Researcher: The target is a DUF2147 domain-containing protein from Acidocella, possibly one domain of it: MEMQAFTFRRLAIFLPALAAGALLGAPASAQPSPQGWWLDQTGKAGIEIAPCGADLCGKIEWLRAPLDAQGKPKTDIHNSNAALQNRPLCGLPILGRFTPDGPGSWKGGWIYDPENGKTYKSVMHLAADGTLHVRGYVGIPLLGRSETWTRLPAPPTPCAGG

The starting design is an 89-residue minibinder: SSNDFPRYRVPGGITLAQLRYILENDDDDEDDEYSNEEILQALYDQYIADGGEPAPEDKVIITQDIIQKVRREKFILSLIFGDPDDDPQ

This is the structural model for those sequences.
């Protein structure tokens, strides 16, 4: 009797939605981001990168040596604007205006070096190994210098000690 | 171990004339610390210091080494707090 073959064809039409496992993709929110806390290449500063409107901005969160030779909090003494020279390095905005430039890349930014008081144009790239490549440049990116920052797994102790 | 991105290298160098063209046609007018002429002059001076012969700009080859010397010595001494080996303390 071929009645089972006919029933089998009818059951094949009721394809179950059991393919749900093949449609599981990674959440979009799991995309790598430069947001968070970073140790600069020299190990002297911890940098927090966070959203500022549609851009990314960053500030000094931690300093290895927060006090100057007189035991006072370090300030922005090399700034060309004398009115800004008393700003503490702790909490100082040092990068901003970064916007996305394709996967793992950001452009249009600025970065400030308190050691010489100069601001550079900047781009960033988040490498596959989880390091952040930060490039400061004059003119065009070819005429620049890059640093590799390493992600801190937790917020560092703030410069003021709490 | 250079921290430069691969796309910012010039294998075999680039002429000073090519650099001038790129700099003069850059639409990015954000706050540059240095004029194009200051940049080009610093690169040329380093080319001479390295033993290069005076030549027209289309014959002056700016190598990756020249670029790295000028950025380290003239334009970008450090990005944040300098090279760890340059810490005086």
């Amino acid at each position: 009797m071929e009645m089972q073959a006919f029933t089998f064809r009818r059951l094949a039409i009721f394809l179950p939605a059991l393919a749900a496992g093949a449609l599981l993709g990674a959440p979009a929110s799991a995309q790598p981001s430069p947001q968070g806390w970073w140790l600069d290449q020299t190990g002297k500063a911890g940098i927090e990168i966070a959203p500022c409107g549609a851009d990314l901005c960053g500030k000094i969160e931690w300093l290895r040596a927060p006090l100057d030779a007189q035991g006072k909090p370090k300030t922005d003494i090399h700034n060309s604007n004398a009115a800004l020279q008393n700003r503490p390095l702790c909490g100082l905005p040092i990068l901003g205006r970064f916007t996305p430039d394709g996967p793992g890349s950001w452009k249009g930014g600025w970065i400030y070096d308190p050691e010489n008081g100069k601001t550079y144009k900047s781009v960033m790239h988040l490498a596959a190994d989880g390091t952040l490549h930060v490039r400061g440049y004059v003119g065009i990116p070819l005429l620049g210098r890059s640093e590799t920052w390493t992600r801190l797994p937790a917020p560092p102790t703030p410069c003021a000690g709490g | 171990s250079s921290n430069d991105f691969p796309r910012y290298r010039v294998p075999g160098g680039i002429t000073l004339a090519q650099l001038r063209y790129i700099l003069e046609n850059d639409d990015d007018d954000e706050d540059d610390e240095y004029s194009n002429e200051e940049i080009l002059q610093a690169l040329y001076d380093q080319y001479i210091a390295d033993g290069g012969e005076p030549a027209p700009e289309d014959k002056v080859i700016i190598t990756q080494d020249i670029i790295q010397k000028v950025r380290r010595e003239k334009f970008i001494l450090s990005l944040i707090f300098g090279d760890p080996d340059d810490d005086p303390q």

How do they meet?

Modeller: The structures and binding effects are all model predictions, so experiments might show something different. The binder's helices gather around a largely hydrophobic target loop, V138 to L143. An acidic binder loop faces target K118 and K121, the N-terminal stretch lies by target H125 and R135, and the loop after helix 3 runs past target R145 and E147 toward K44.

Researcher: What does D26G do to the binder?

Modeller: D26G is predicted to bind far more weakly. The aspartate forms a salt bridge with target K121 and rests against I140. Glycine has no side chain for either job, a likely cause, though the variant's own pose is uncertain.

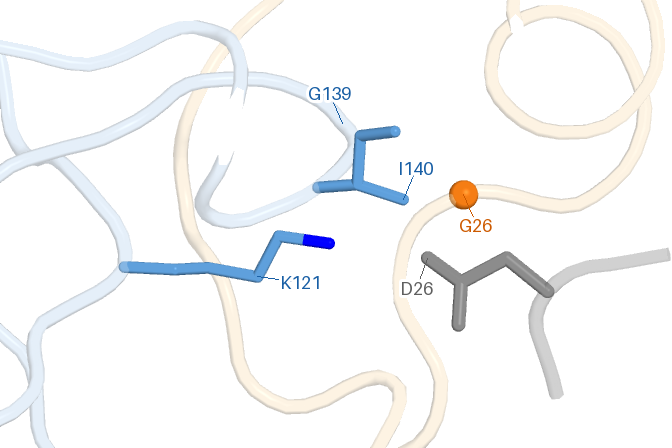
D26G laid onto the earlier pose near target K121, G139 and I140, with the old side chain gray, the new residue orange and target residues blue. Here and below, any dashes link polar atoms that lie close in one sampled model; a bond that most other predictions lack is treated as absent in the text.

Researcher: And N3E?

Modeller: N3E comes out far behind in the prediction. Binder N3, in the N-terminal loop, has no steady target contact, and the variant cannot be placed reliably, so contacts don't explain the loss.

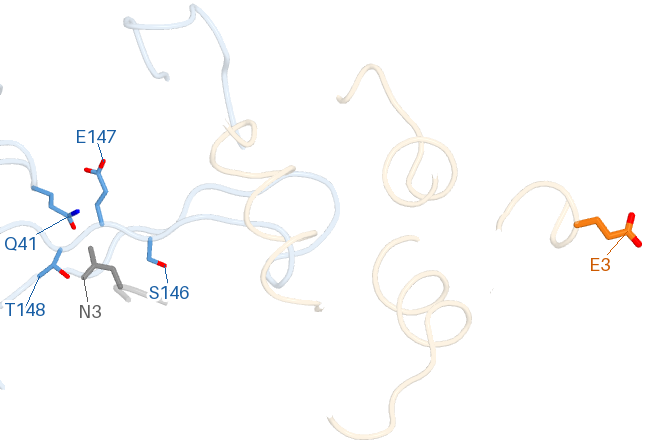
N3E overlaid on the earlier pose, with target Q41, S146, E147 and T148.

Researcher: What about D32S?

Modeller: The modelled interaction gets much weaker, with no dependable pose. In the binder's acidic loop, D32 pairs with target K121 and hydrogen-bonds to the G139 backbone. Serine, shorter and neutral, probably cannot bridge the two.

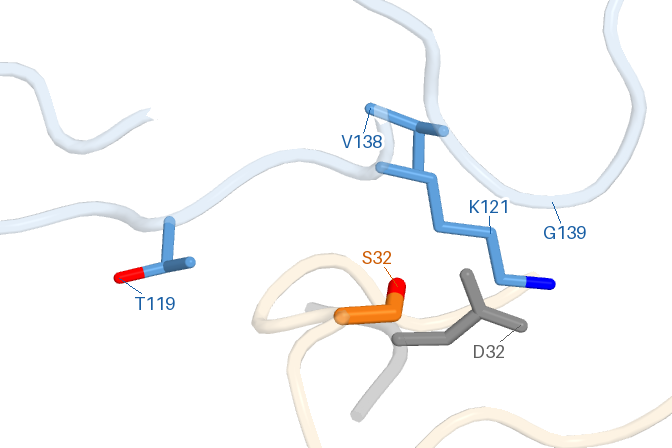
D32S beside target T119, K121, V138 and G139.

Researcher: How does L23R+L79E fare?

Modeller: It is predicted to bind far more weakly, and its placement is unclear. Binder L23, on helix 1, lies against target G139 and I140, while binder L79 meets target I111, V134 and E147. Charges may suit these spots poorly, but either substitution could be responsible.

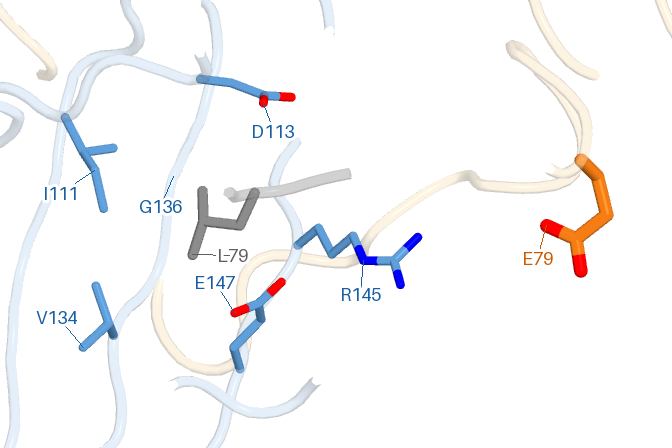
L79E on the earlier pose, near target I111, V134, R145 and E147.

Researcher: And L23Y+D83H?

Modeller: That pair falls far behind in the prediction, without a trustworthy pose. Tyrosine may crowd target G139 and I140, whereas D83, in the binder's tail, only grazes target T42. Their effects cannot be separated.

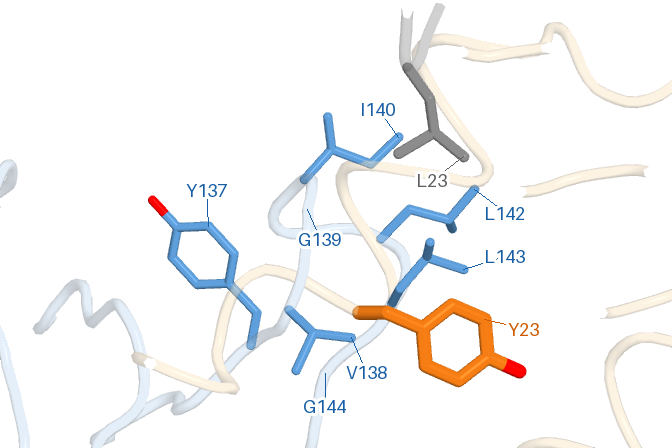
L23Y on the earlier pose, beside target V138, G139, I140 and L143.

Researcher: What happens with Y8F+F75Y?

Modeller: The modelled interaction becomes far weaker. Binder Y8 sits against target R135, P141 and L142. F75, on helix 3, touches target V138 and hydrogen-bonds through its backbone to Y120. One ring loses a hydroxyl and the other gains one, but with the pose unresolved, neither can be singled out.

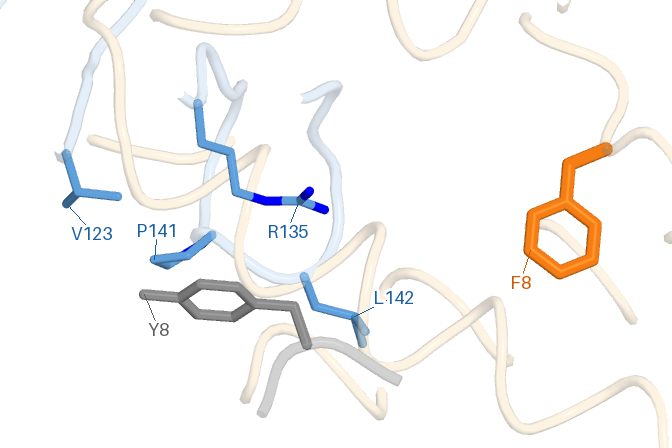
Y8F overlaid on the earlier pose, with target V123, R135, P141 and L142.

Researcher: What about E30Y?

Modeller: E30Y is predicted to bind more weakly, though the drop is less severe. Tyrosine cannot keep this loop glutamate's salt bridge to target R97, a plausible cost, although its own position is uncertain.

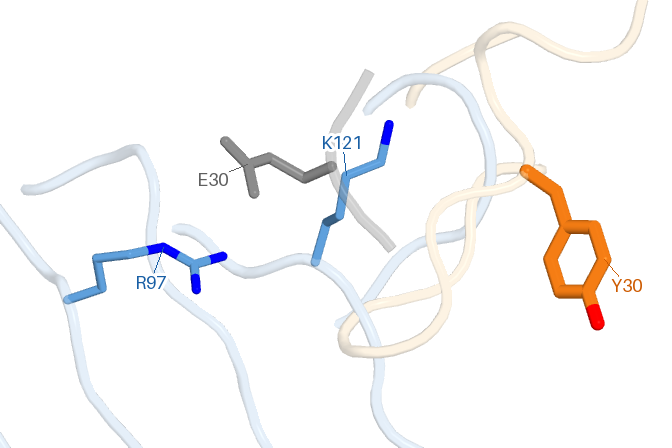
E30Y on the earlier pose, with target R97 and K121.

Researcher: And D28Y, in the same loop?

Modeller: It comes out far behind in the prediction and has no reliable pose. D28 only brushes target K121 and Y137, so direct contacts explain little. Losing negative charge near the lysine, or adding bulk, may matter.

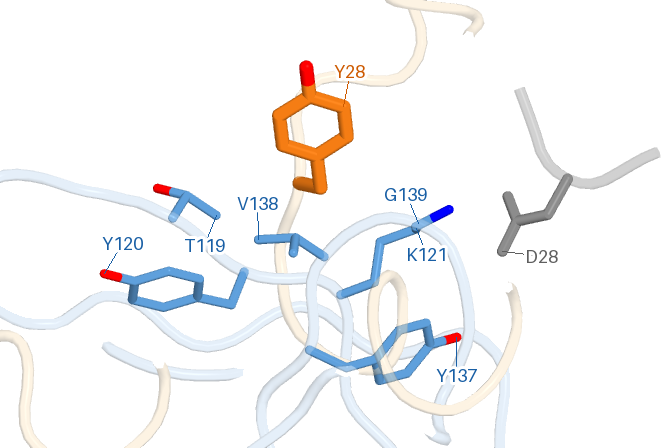
D28Y laid onto the earlier pose, near target Y120, K121 and Y137.

Researcher: What does L23W do?

Modeller: Predicted binding is much weaker. The variant cannot be positioned with confidence, but leucine's place against target G139 and I140 may be too tight for tryptophan. That would also fit the variants carrying arginine and tyrosine here.

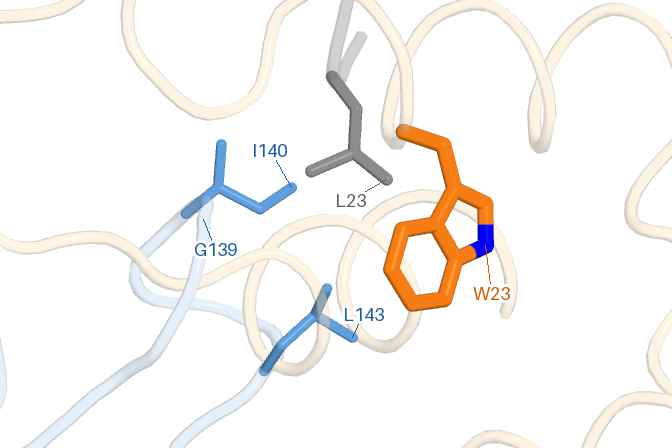
L23W on the earlier pose, with target G139, I140 and L143.

Researcher: And F75L?

Modeller: F75L is predicted to bind far more weakly, with its pose in doubt. Leucine stays hydrophobic but may not cover target V138 as the ring does. Alongside the variant containing F75Y, this suggests a preference for phenylalanine itself.

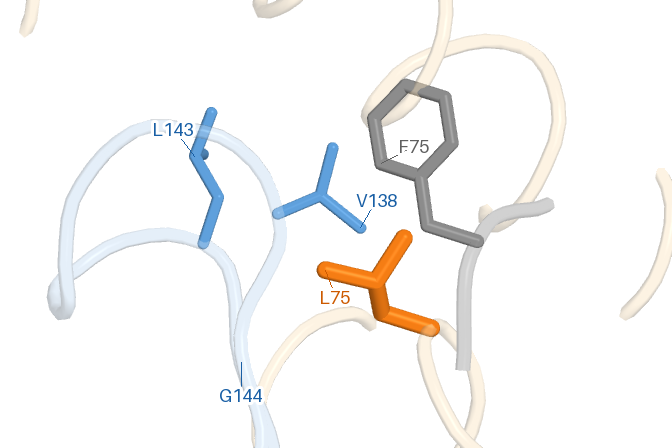
F75L near target V138, L143 and G144.

Researcher: How does F5D+P88D fare?

Modeller: It is predicted to bind far more tightly and replaces the start as the working design. Binder F5 lies across target V123, M124, H125, H133 and R135, whereas D5 touches and hydrogen-bonds to target S146. Binder D4 gains a hydrogen bond to that serine's backbone, and binder R7 settles against target H125. Position 88, in the tail, has no steady contact before or after. A rearranged N-terminal loop is thus a plausible explanation, though neither substitution appears alone.

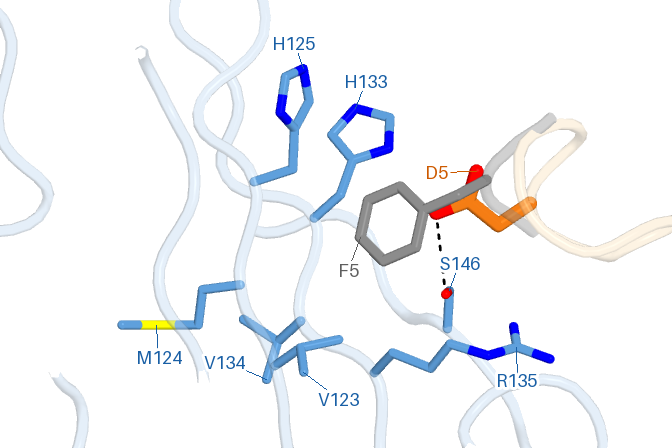
F5D with target V123, H125, H133, R135 and S146.

Researcher: What does R7P do on that background?

Modeller: The modelled interaction gets weaker. Proline gives up the contact with target H125, and binder D4 and D5 lose their hydrogen bonds to target S146. Its constrained backbone may redirect the loop. New contacts from binder D28 to target K121 and binder L77 to target R145 apparently don't compensate.

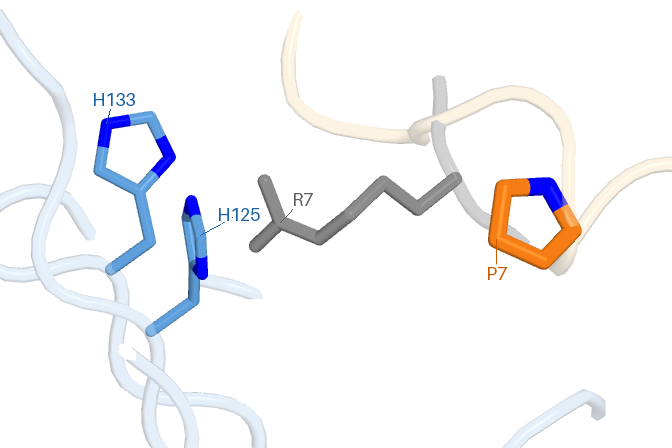
R7P beside target H125 and H133.

Researcher: And D4E+L79F?

Modeller: Predicted binding is about the same, so neither is kept. Binder E4 retains the aspartate's salt bridge to target R135 but not its hydrogen bond to S146. Binder residue 79 trades target I111, V134 and E147 for Q41, T42 and R145. Neighbouring I80 picks up target D113 and E147, while binder S78 and F81 lose some contacts. The gains and losses may cancel.

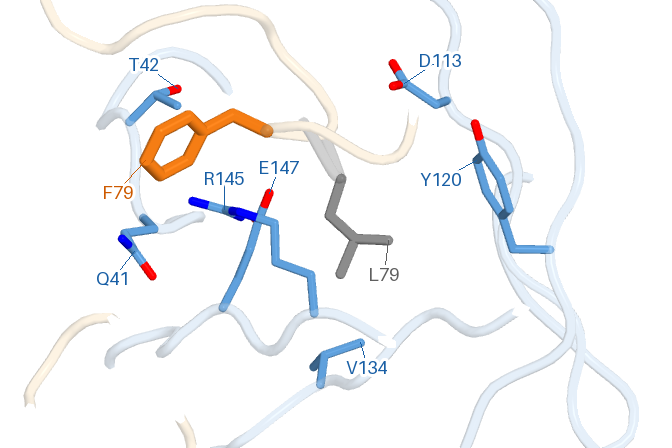
L79F among target Q41, T42, V134, R145 and E147.

Researcher: What about L79N?

Modeller: L79N comes out ahead in the prediction and joins the working design. Asparagine leaves the leucine's contacts to touch target T42 and hydrogen-bond to R145. Binder S78 swaps its hydrogen bond to target D113 for a backbone bond to R145, and binder I80 moves against D113, though some packing on target L63 and L142 goes. Phenylalanine faces the same way without that hydrogen bond, so a small polar amide may suit this spot better.

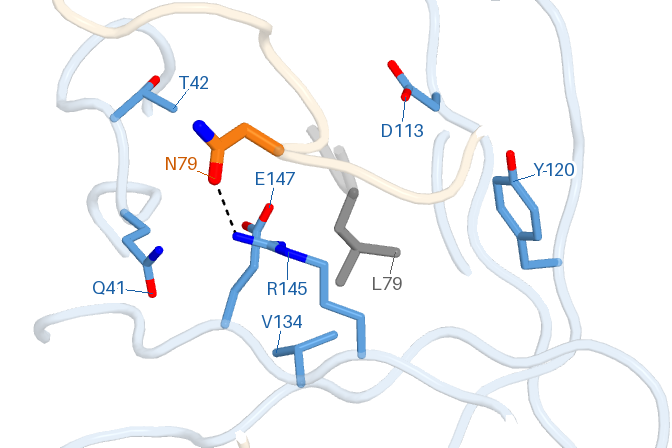
L79N with target T42, D113, V134, R145 and E147.

Researcher: What happens with I76G?

Modeller: The modelled interaction gets stronger, and I76G is carried forward. Just after helix 3, this residue stops touching target K118 but keeps its backbone hydrogen bonds to N116 and Y120. The lysine now hydrogen-bonds to binder Y34 and loses its salt bridge to binder E33. Binder I67 regains target L142, while binder R71 loses its bond to target G144 and sits near the like charge of R145 instead of R135. Glycine may ease the turn and give K118 room.

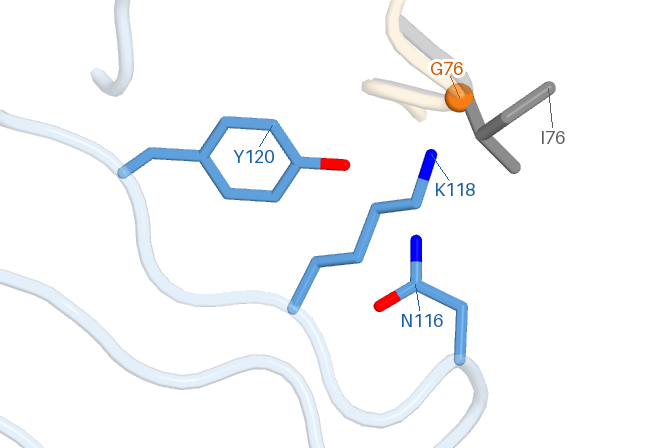
I76G near target N116, K118 and Y120.

Researcher: And D5A?

Modeller: D5A comes out about level in the prediction, so D5 stays. In the working design it only skims target R135 and S146. Alanine makes no steady contact, and binder R7 and Y8 slip off target H125 and L142 respectively. The carboxylate seems dispensable in this background.

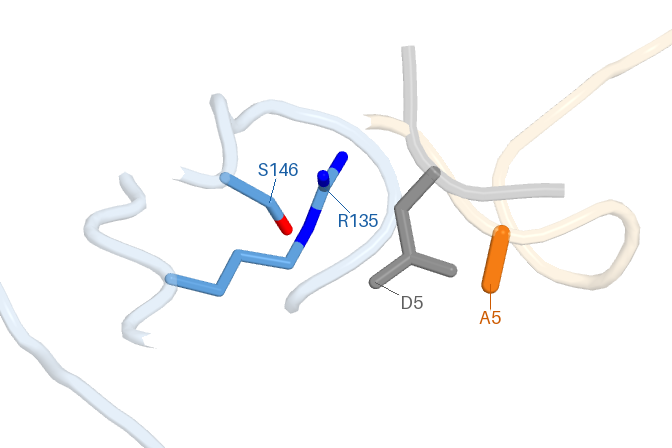
D5A beside target R135 and S146.

Researcher: What about Q89H?

Modeller: Predicted binding is essentially unchanged, and Q89H is not kept. Neither side chain at the binder's C-terminus holds a steady contact with the target.

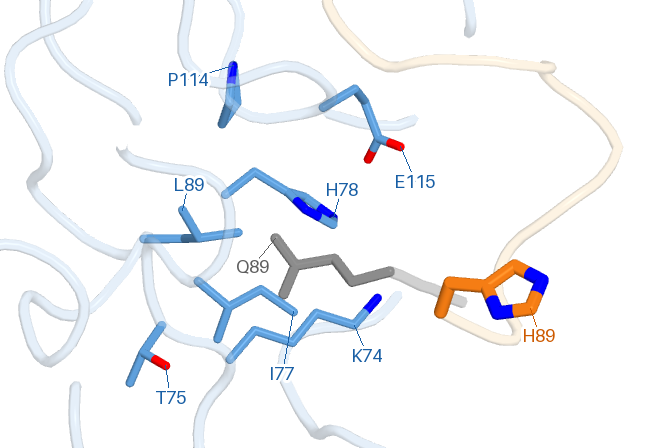
Q89H with target K74, H78, P114 and E115.

Researcher: Which design is best overall?

Modeller: The one carrying F5D+I76G+L79N+P88D. It is predicted to bind far more tightly than the start, with a confidently modelled interface. Its sequence is: SSNDDPRYRVPGGITLAQLRYILENDDDDEDDEYSNEEILQALYDQYIADGGEPAPEDKVIITQDIIQKVRREKFGLSNIFGDPDDDDQ

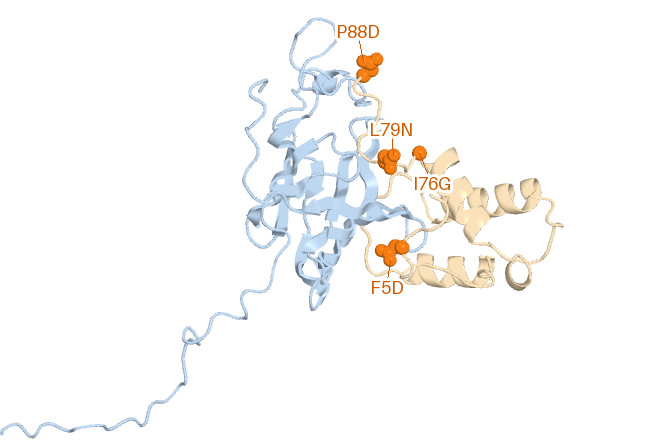
The whole final complex, with the target pale blue, the binder pale orange and side chains that differ from the start as orange spheres.

Researcher: So what does this target want from a binder?

Modeller: The predictions favor well-fitted hydrophobic side chains around the target's V138 to L143 loop, supplied by binder Y8, V10, I22, L23, Y34, I39, I67 and F75. Leucine at 23 and phenylalanine at 75 look especially worth keeping. They also favor acids at binder 26, 28 and 32, facing target K121, while binder D4 pairs with target R135.

After helix 3, they favor glycine at 76, where the backbone does the bonding, and asparagine at 79 for target R145. Hydrophobic L77, I80 and F81 then rest on target Y120, I111 and I60 respectively.

Binder position 89 tolerates histidine, and 5 does about as well with alanine as with aspartate. The predictions argue against removing charges from the acidic loop, and against a bulky ring at 23, leucine at 75, proline at 7 or glutamate at 3.